# Redesigning a minibinder against a Type II methyltransferase

The target is a Type II methyltransferase: MIIWKKLTSAVPQKYRFGKQYQIIAFFTKGKRPRIFHRLRIDLPLEPHHKFERENGVYATDLWTDIRELTAGYFAGDEALRDEDDNRLHKQQAPVALLTRIILASSNVGDLILDPFSGTGTTGVVAKQLNRRSINIEIDPKNVEIINMRLKDDLGGDDISELRHYYRFTKKLDKIWPSDLVKEKRDVHGSLLQFLDKSRITEKTNGNPS

The starting binder is: GDDFTMWLMMDPSGSGSAMLLVIVLREDDPEFPLDEDKFPVFRPRPDVDFSNPEDVIRAADEIVDAVRELLR

In silico complex, binder last:
């Protein structure tokens, strides 16, 4: 179980403390994960510590260092907006979140399946980390967003600066090569382009065409 | 199915829906070819109890198996 602390102020509740976190569950089929990379992060020292750590710290089950996109001013260019400057999706996952998830649990070339892709953050992060991805989304408008983000290399989606934040991770070059150039066709496709073909109304119970 | 790892974050609204579900599969899985001409056709299952780890594992296994079947 991972606790992701949000920077947004908790909404006051009548009969309980306001929630200022999300829970991220990490599950494995089998006894242990096939892959788990212990990540070191360049987290600033606690205010009472006066010295920089030379080697960063291991990421723990408490994530206080990833901003949510609902935090107004700091959402910046990453938050997807329509032509009226409104958020396209209120629950857009930040690229920094998926970067940690994918780095910790996969190798280069691994397949990342996201069956509830929403706006496609998993796919754009997987692409930049040289993982394959399959992104499944039922809403045609979200499929258009996913395809745009995969095609157009939006500046707000760029994770390259995050690599320095993980620079003390053992063998980082194996899981995030610094010299990789995208020279071959990505296998990242939107499965919902396929679903847009009248098949959206079909169920798996006998109509798979 | 095969061994996999998954990450799950619930929708904070209390709807019982997942906000994030990421399933990590190995590179050499023969049932996920590079040819993208075949894409799976399915819907998210709204009846999954995301508060129950056993139900989440079952649902993820069903999704993986469905995707593999459609990509054959």
């Amino acid at each position: 179980m991972i606790i992701w602390k949000k920077l947004t102020s908790a909404v006051p509740q009548k009969y309980r403390f306001g929630k200022q976190y999300q829970i991220i569950a990490f599950f494995t089929k089998g006894k242990r994960p096939r892959i788990f990379h212990r990540l070191r992060i360049d987290l600033p020292l606690e205010p009472h510590h006066k010295f920089e750590r030379e080697n960063g710290v291991y990421a723990t089950d408490l994530w206080t260092d990833i901003r949510e996109l609902t935090a107004g001013y700091f959402a910046g260019d990453e938050a997807l907006r329509d032509e009226d400057d409104n958020r396209l999706h209120k629950q857009q996952a930040p690229v920094a979140l998926l970067t940690r998830i994918i780095l910790a649990s996969s190798n280069v070339g691994d397949l990342i399946l996201d069956p509830f892709s929403g706006t496609g953050t998993t796919g754009v992060v997987a692409k930049q980390l040289n993982r394959r991805s399959i992104n499944i989304e039922i809403d045609p408008k979200n499929v258009e967003i996913i395809n745009m983000r995969l095609k157009d290399d939006l500046g707000g989606d760029d994770i390259s600066e995050l690599r320095h934040y993980y620079r003390f991770t053992k063998k980082l070059d194996k899981i995030w090569p610094s010299d990789l150039v995208k020279e071959k066709r990505d296998v990242h496709g939107s499965l919902l382009q396929f679903l847009d073909k009248s098949r959206i109304t079909e169920k798996t119970n006998g109509n798979p065409s | 199915g095969d061994d996999f790892t998954m990450w799950l974050m619930m929708d904070p609204s209390g709807s019982g829906s997942a906000m994030l579900l990421v399933i990590v599969l190995r590179e050499d899985d023969p049932e996920f070819p590079l040819d993208e001409d075949k894409f799976p056709v399915f819907r998210p299952r709204p009846d999954v109890d995301f508060s129950n780890p056993e139900d989440v594992i079952r649902a993820a296994d069903e999704i993986v198996d469905a995707v593999r079947e459609l990509l054959r």

Nothing here is measured in a lab: every structure is predicted, and each effect is judged by how a model rates the interface.

## The binder's three strands

The first design carries F4Q+M9Y+L21N and is far less likely to bind, by the model. In the parent sequence, F4 and M9 of the first strand rest against target K29 and target W4, Q22 and I24, respectively, while L21 of the second strand meets target P115 and F116. The variant cannot be placed reliably. Polar asparagine may suit that last, nonpolar patch poorly, but no single substitution can be blamed.

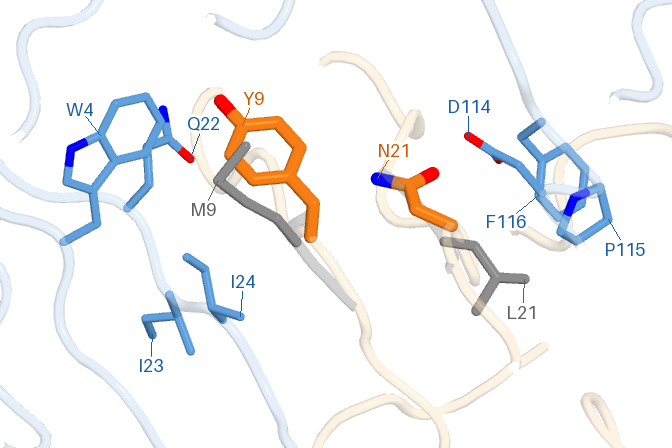
M9Y+L21N near target W4, Q22, I24, P115 and F116, with old side chains gray, new ones orange and target residues blue. Only one of the repeated predictions is pictured each time, with dashes for its possible hydrogen bonds; the discussion ignores those that don't recur across predictions.

V41Q+F42L, in the third strand, lowers the predicted chance of binding. Binder V41 originally touches target L195, and binder F42 touches target I136. The new pose is uncertain, so a loss of hydrophobic packing is only a possible cause.

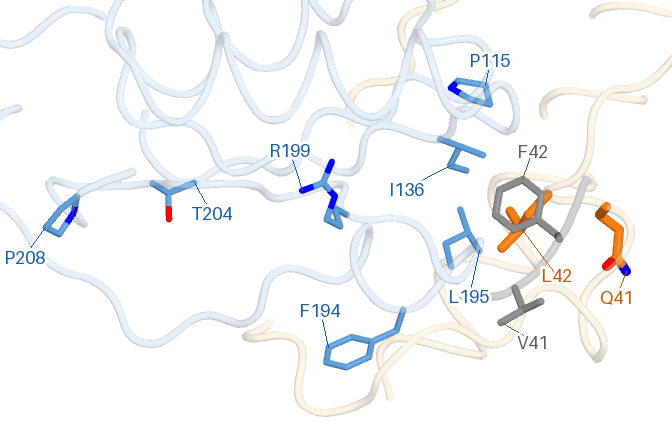
V41Q+F42L with target I136, F194 and L195.

With F4W+F39M+D61E, the model finds binding about as likely as before. Binder W4 keeps the backbone hydrogen bond to target K29, and E61 in the binder's helix keeps the salt bridge to that lysine, as suits two conservative changes. Third-strand position 39 trades target F194 for E202 and K203. None of these substitutions is kept.

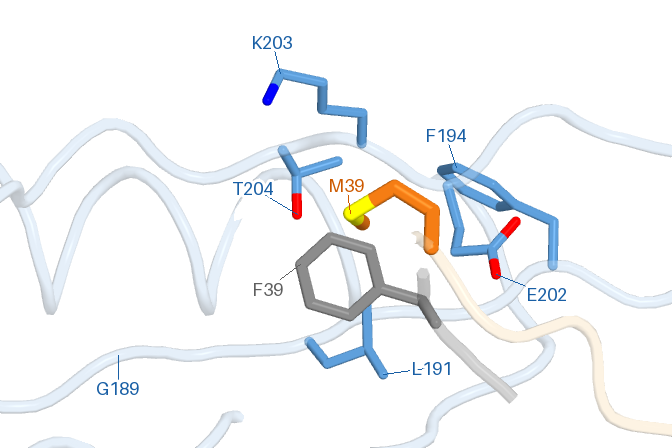
F39M with target F194, E202 and K203.

L21E+V22L makes a design the model considers less likely to bind. These second-strand positions normally meet target P115 and F116, and target I101, respectively. The variant has no dependable pose, though burying a charge at position 21 would plausibly be costly.

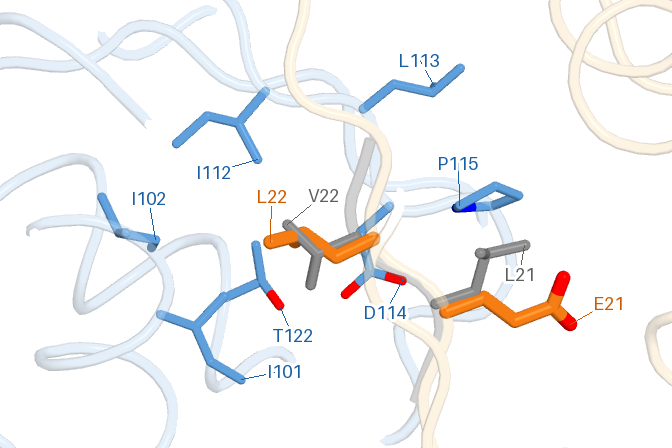
L21E+V22L with target I101, L113 and P115.

Binding is also predicted to be less likely with A18L+F42S. Binder A18, in a loop, has no consistent partner, while serine removes the ring that binder F42 lays against target I136. The model cannot settle on an arrangement, leaving either substitution suspect.

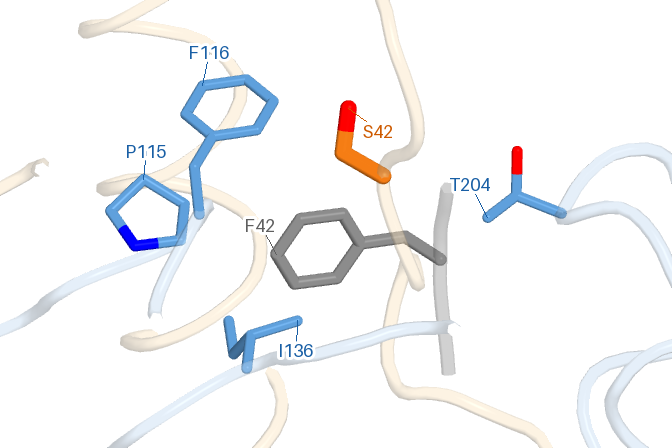
F42S laid onto the parent's pose, with target P115, F116 and I136.

## The loops flanking the third strand

R26W+E27P+P40V is more likely to bind, by the model, and becomes the parent sequence. In the loop after the second strand, W26 retains arginine's contact with target R34 and adds target I35, perhaps because a broad, uncharged ring suits a basic residue beside a hydrophobic one. Binder position 27 leaves target G109 and grazes target R34 and R132. Third-strand position 40 moves its faint contacts from target I136 and F194 to I134 and N135.

The binder also shifts, bringing its D3 against target K29 and its R45 against target F116 and I138. The gain therefore belongs to the combination.

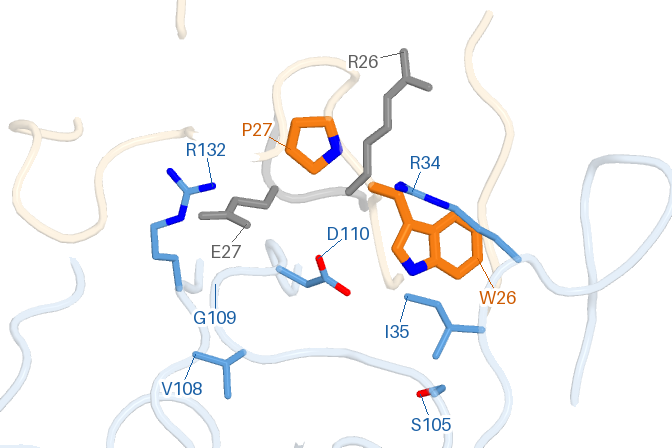
R26W+E27P with target R34, I35, G109 and R132.

Adding V40D+R45Y reduces the modelled likelihood of binding. Binder D40 leaves target I134 and N135 for a glancing contact with N147. In the following loop, Y45 loses target I138 and only brushes target F116, while binder D3 loses target K29. This thinner packing may explain the decline.

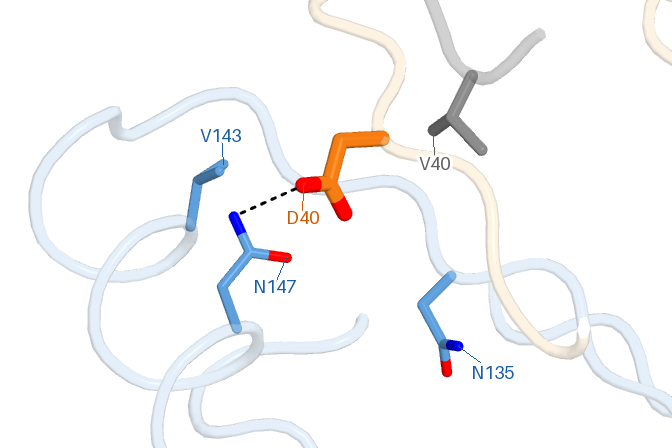
V40D with target N135, V143 and N147, the old binder laid onto the new pose.

## The first two strands and nearby loops

D2K+L21A+F32Y is predicted to be less likely to bind. Near the binder's N terminus, K2 loses the backbone hydrogen bond to target K29, possibly through charge repulsion. Binder A21 still reaches target P115 and F116 but offers less surface, and loop residue Y32 loses target R132. The pose shifts too: the third strand gains contacts with target I138 and N147, while binder R45 leaves target F116 and I138.

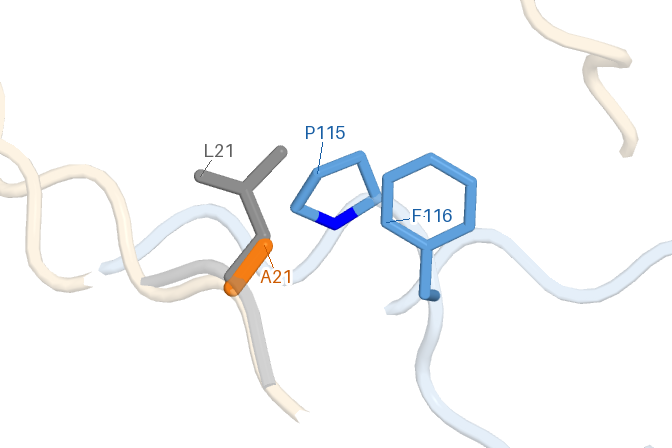
L21A with target P115 and F116.

The model also rates M9I+P12E+V41A less likely to bind. Locally it looks attractive: binder I9 keeps methionine's partners and adds target L97, and loop residue E12 forms a salt bridge with target K6. Binder position 41 has no stable contact before or after. Elsewhere, despite some gains, binder V22 loses target I101 and binder R45 loses target F116 and I138, which may outweigh the new contacts.

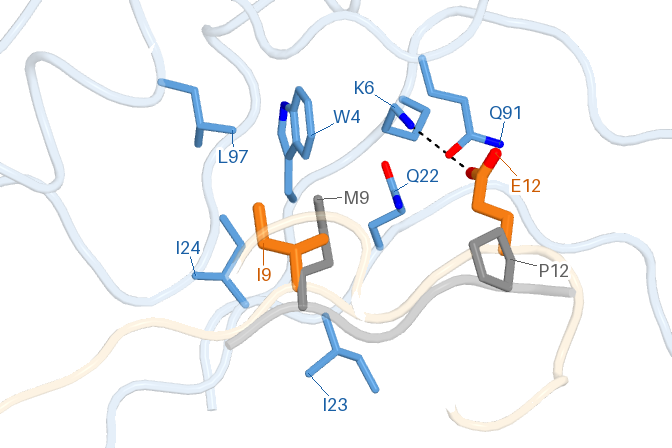
M9I+P12E with target W4, K6, Q22, I24 and L97.

W7M+V40H+I63V leaves binding far less likely in the prediction. Binder W7, in the first strand, nestles among target I2, F26, W63 and I101 and hydrogen-bonds to target S105. Methionine supplies neither its ring nor its hydrogen-bond donor. That loss is a plausible cause, but the variant has no reliable pose, and it also alters binder V40 and shortens helix residue I63, which meets target P115.

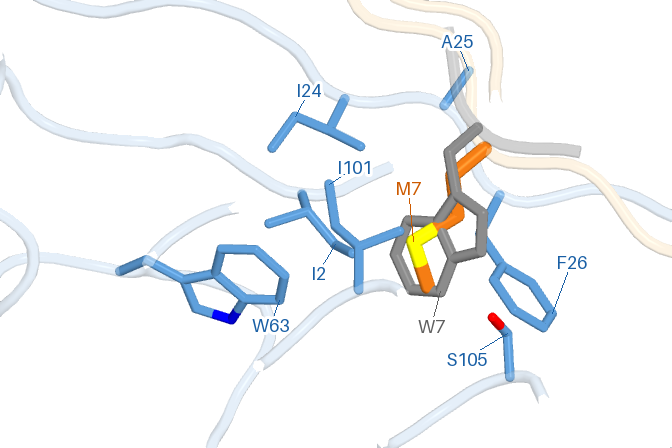
W7M with target I2, F26, W63, I101 and S105.

## The N-terminal segment and the ends of the third strand

D3E+P44L leaves the predicted chance of binding essentially unchanged. Binder E3 loosens the contact with target K29, while loop residue L44 rests on target I136, replacing proline's faint contact with target I138. Binder R43 gains target I138 as binder R45 loses target F116. The parent sequence stays.

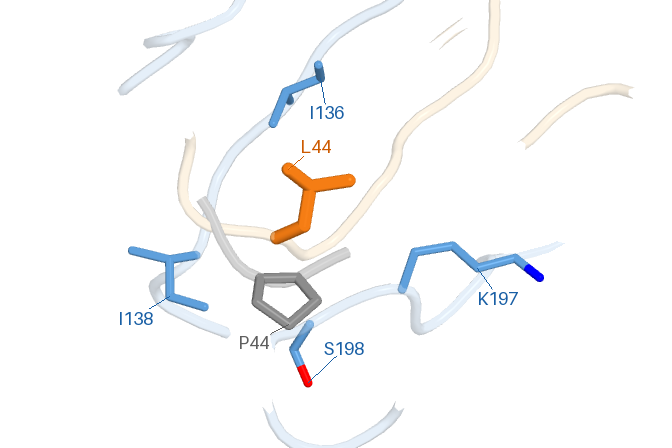
P44L with target I136 and I138.

D3R+F42V+R45F is likewise about as likely to bind, by the model, and is not kept. Binder R3 only skims target K29. Binder V42 meets target I138 and V143, where phenylalanine grazed target E137, and binder F45 keeps target F116 while exchanging I138 for I136. In this setting, position 42 apparently needs no aromatic ring.

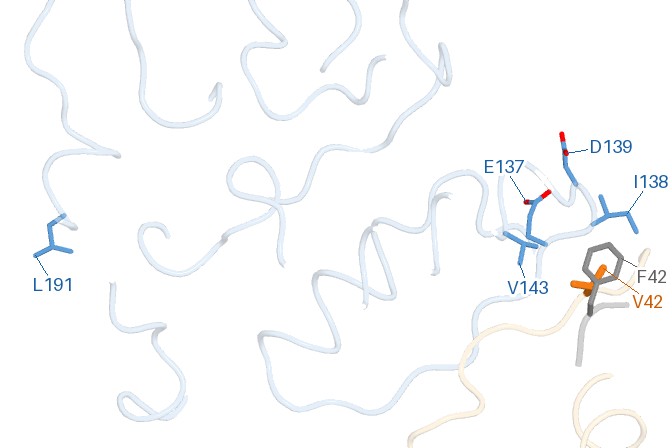
F42V with target E137, I138 and V143.

For F4E+L21N+K38Q, the computed likelihood of binding falls steeply. The replaced residues touch target K29, target P115 and F116, and target R132, respectively, and the new contacts cannot be assigned with confidence. Both designs pairing L21N with a polar residue at position 4 fare badly, suggesting that at least one of these sites needs hydrophobic bulk.

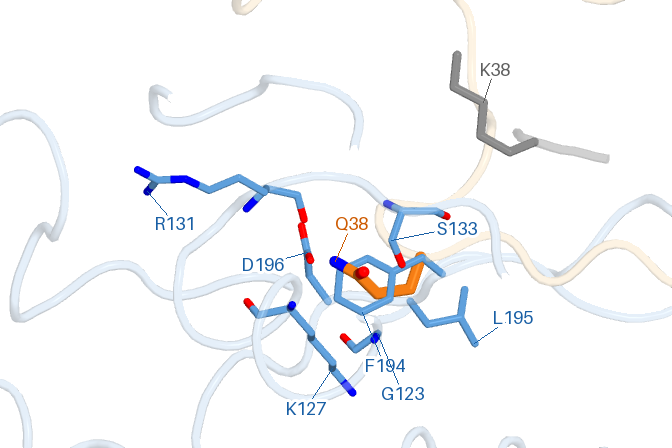
K38Q laid onto the parent's pose, with target K127, R131 and S133.

D2I+K38G+P44L raises the predicted likelihood of binding and becomes the parent sequence. Binder I2 preserves the backbone hydrogen bond to target K29. Loop residue G38 exchanges lysine's contact with target R132 for a backbone hydrogen bond to target S133. Binder L44 now pairs with the backbone of target E137 and I138, and binder R43 also bonds to the backbone of I138.

Glycine adds flexibility, and replacing proline frees a backbone NH, so together they may help the third strand align with the target's strand. P44L gives no gain alongside D3E, which suggests that its companions matter.

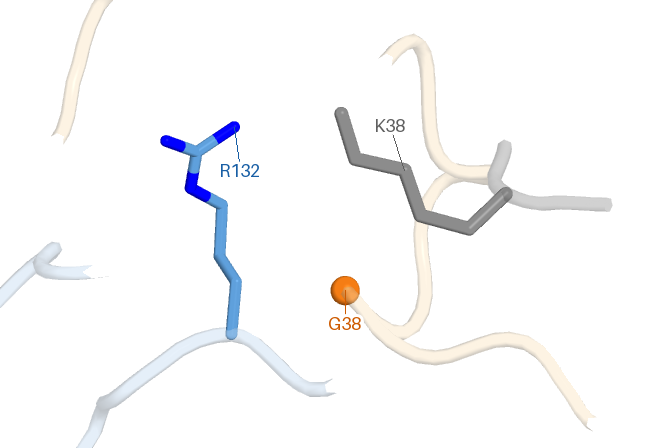
K38G with target R132, the old binder laid onto the new pose.

M6L+R45K is more likely still to bind, by the model, and is carried forward. In the first strand, L6 keeps methionine's backbone bond and packing with target F27, and binder K45 stays against target I138. These unchanged contacts do not explain the gain. A subtle resettling may contribute, since binder T5 gains target T28 and binder W7 gains target F36, although binder A18 loses target F116 and binder P27 loses a backbone bond to target R132.

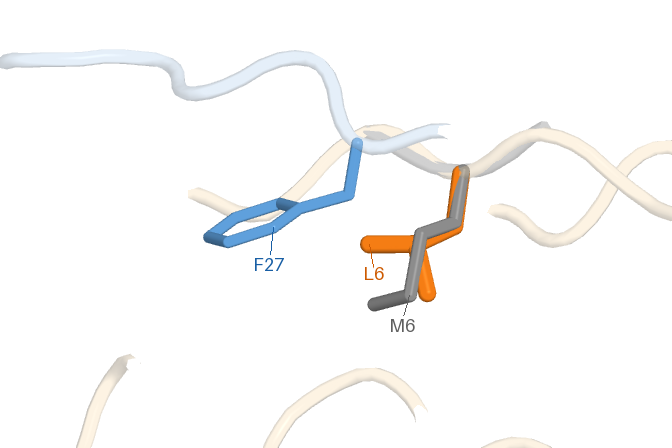
M6L with target F27.

## The whole interface

The best design combines D2I+M6L+R26W+E27P+K38G+P40V+P44L+R45K. It has a confidently predicted interface and is far more likely to bind than the starting sequence, by the model.

Its sequence is: GIDFTLWLMMDPSGSGSAMLLVIVLWPDDPEFPLDEDGFVVFRLKPDVDFSNPEDVIRAADEIVDAVRELLR

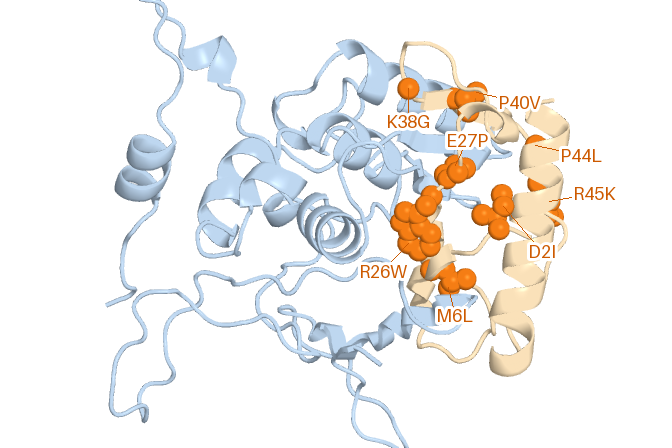
The final complex, with the target pale blue, the binder pale orange and side chains that differ from the start as orange spheres.

The predictions favor a binder whose strands pair with the target's backbone at A25 to K29, at L111 and L113, and at S133 to I138. Hydrophobic side chains accompany that pairing: binder W7 in the pocket around target F26 and W63, binder L21 against target P115 and F116, and an aromatic residue at binder position 4 beside target K29. Either acidic residue at binder position 61 supplies a salt bridge to that lysine.

Around the third strand, the favored combinations give the binder W26 and P27, a flexible G38, nonpolar residues at 40 to 42, and leucine in place of proline at 44. L6 with K45 is favored as well. Designs fare worse when they shrink L21 or make it polar, put a polar residue at 4 or 40, or replace W7. Because every substitution comes with others, these preferences for individual positions remain inferences.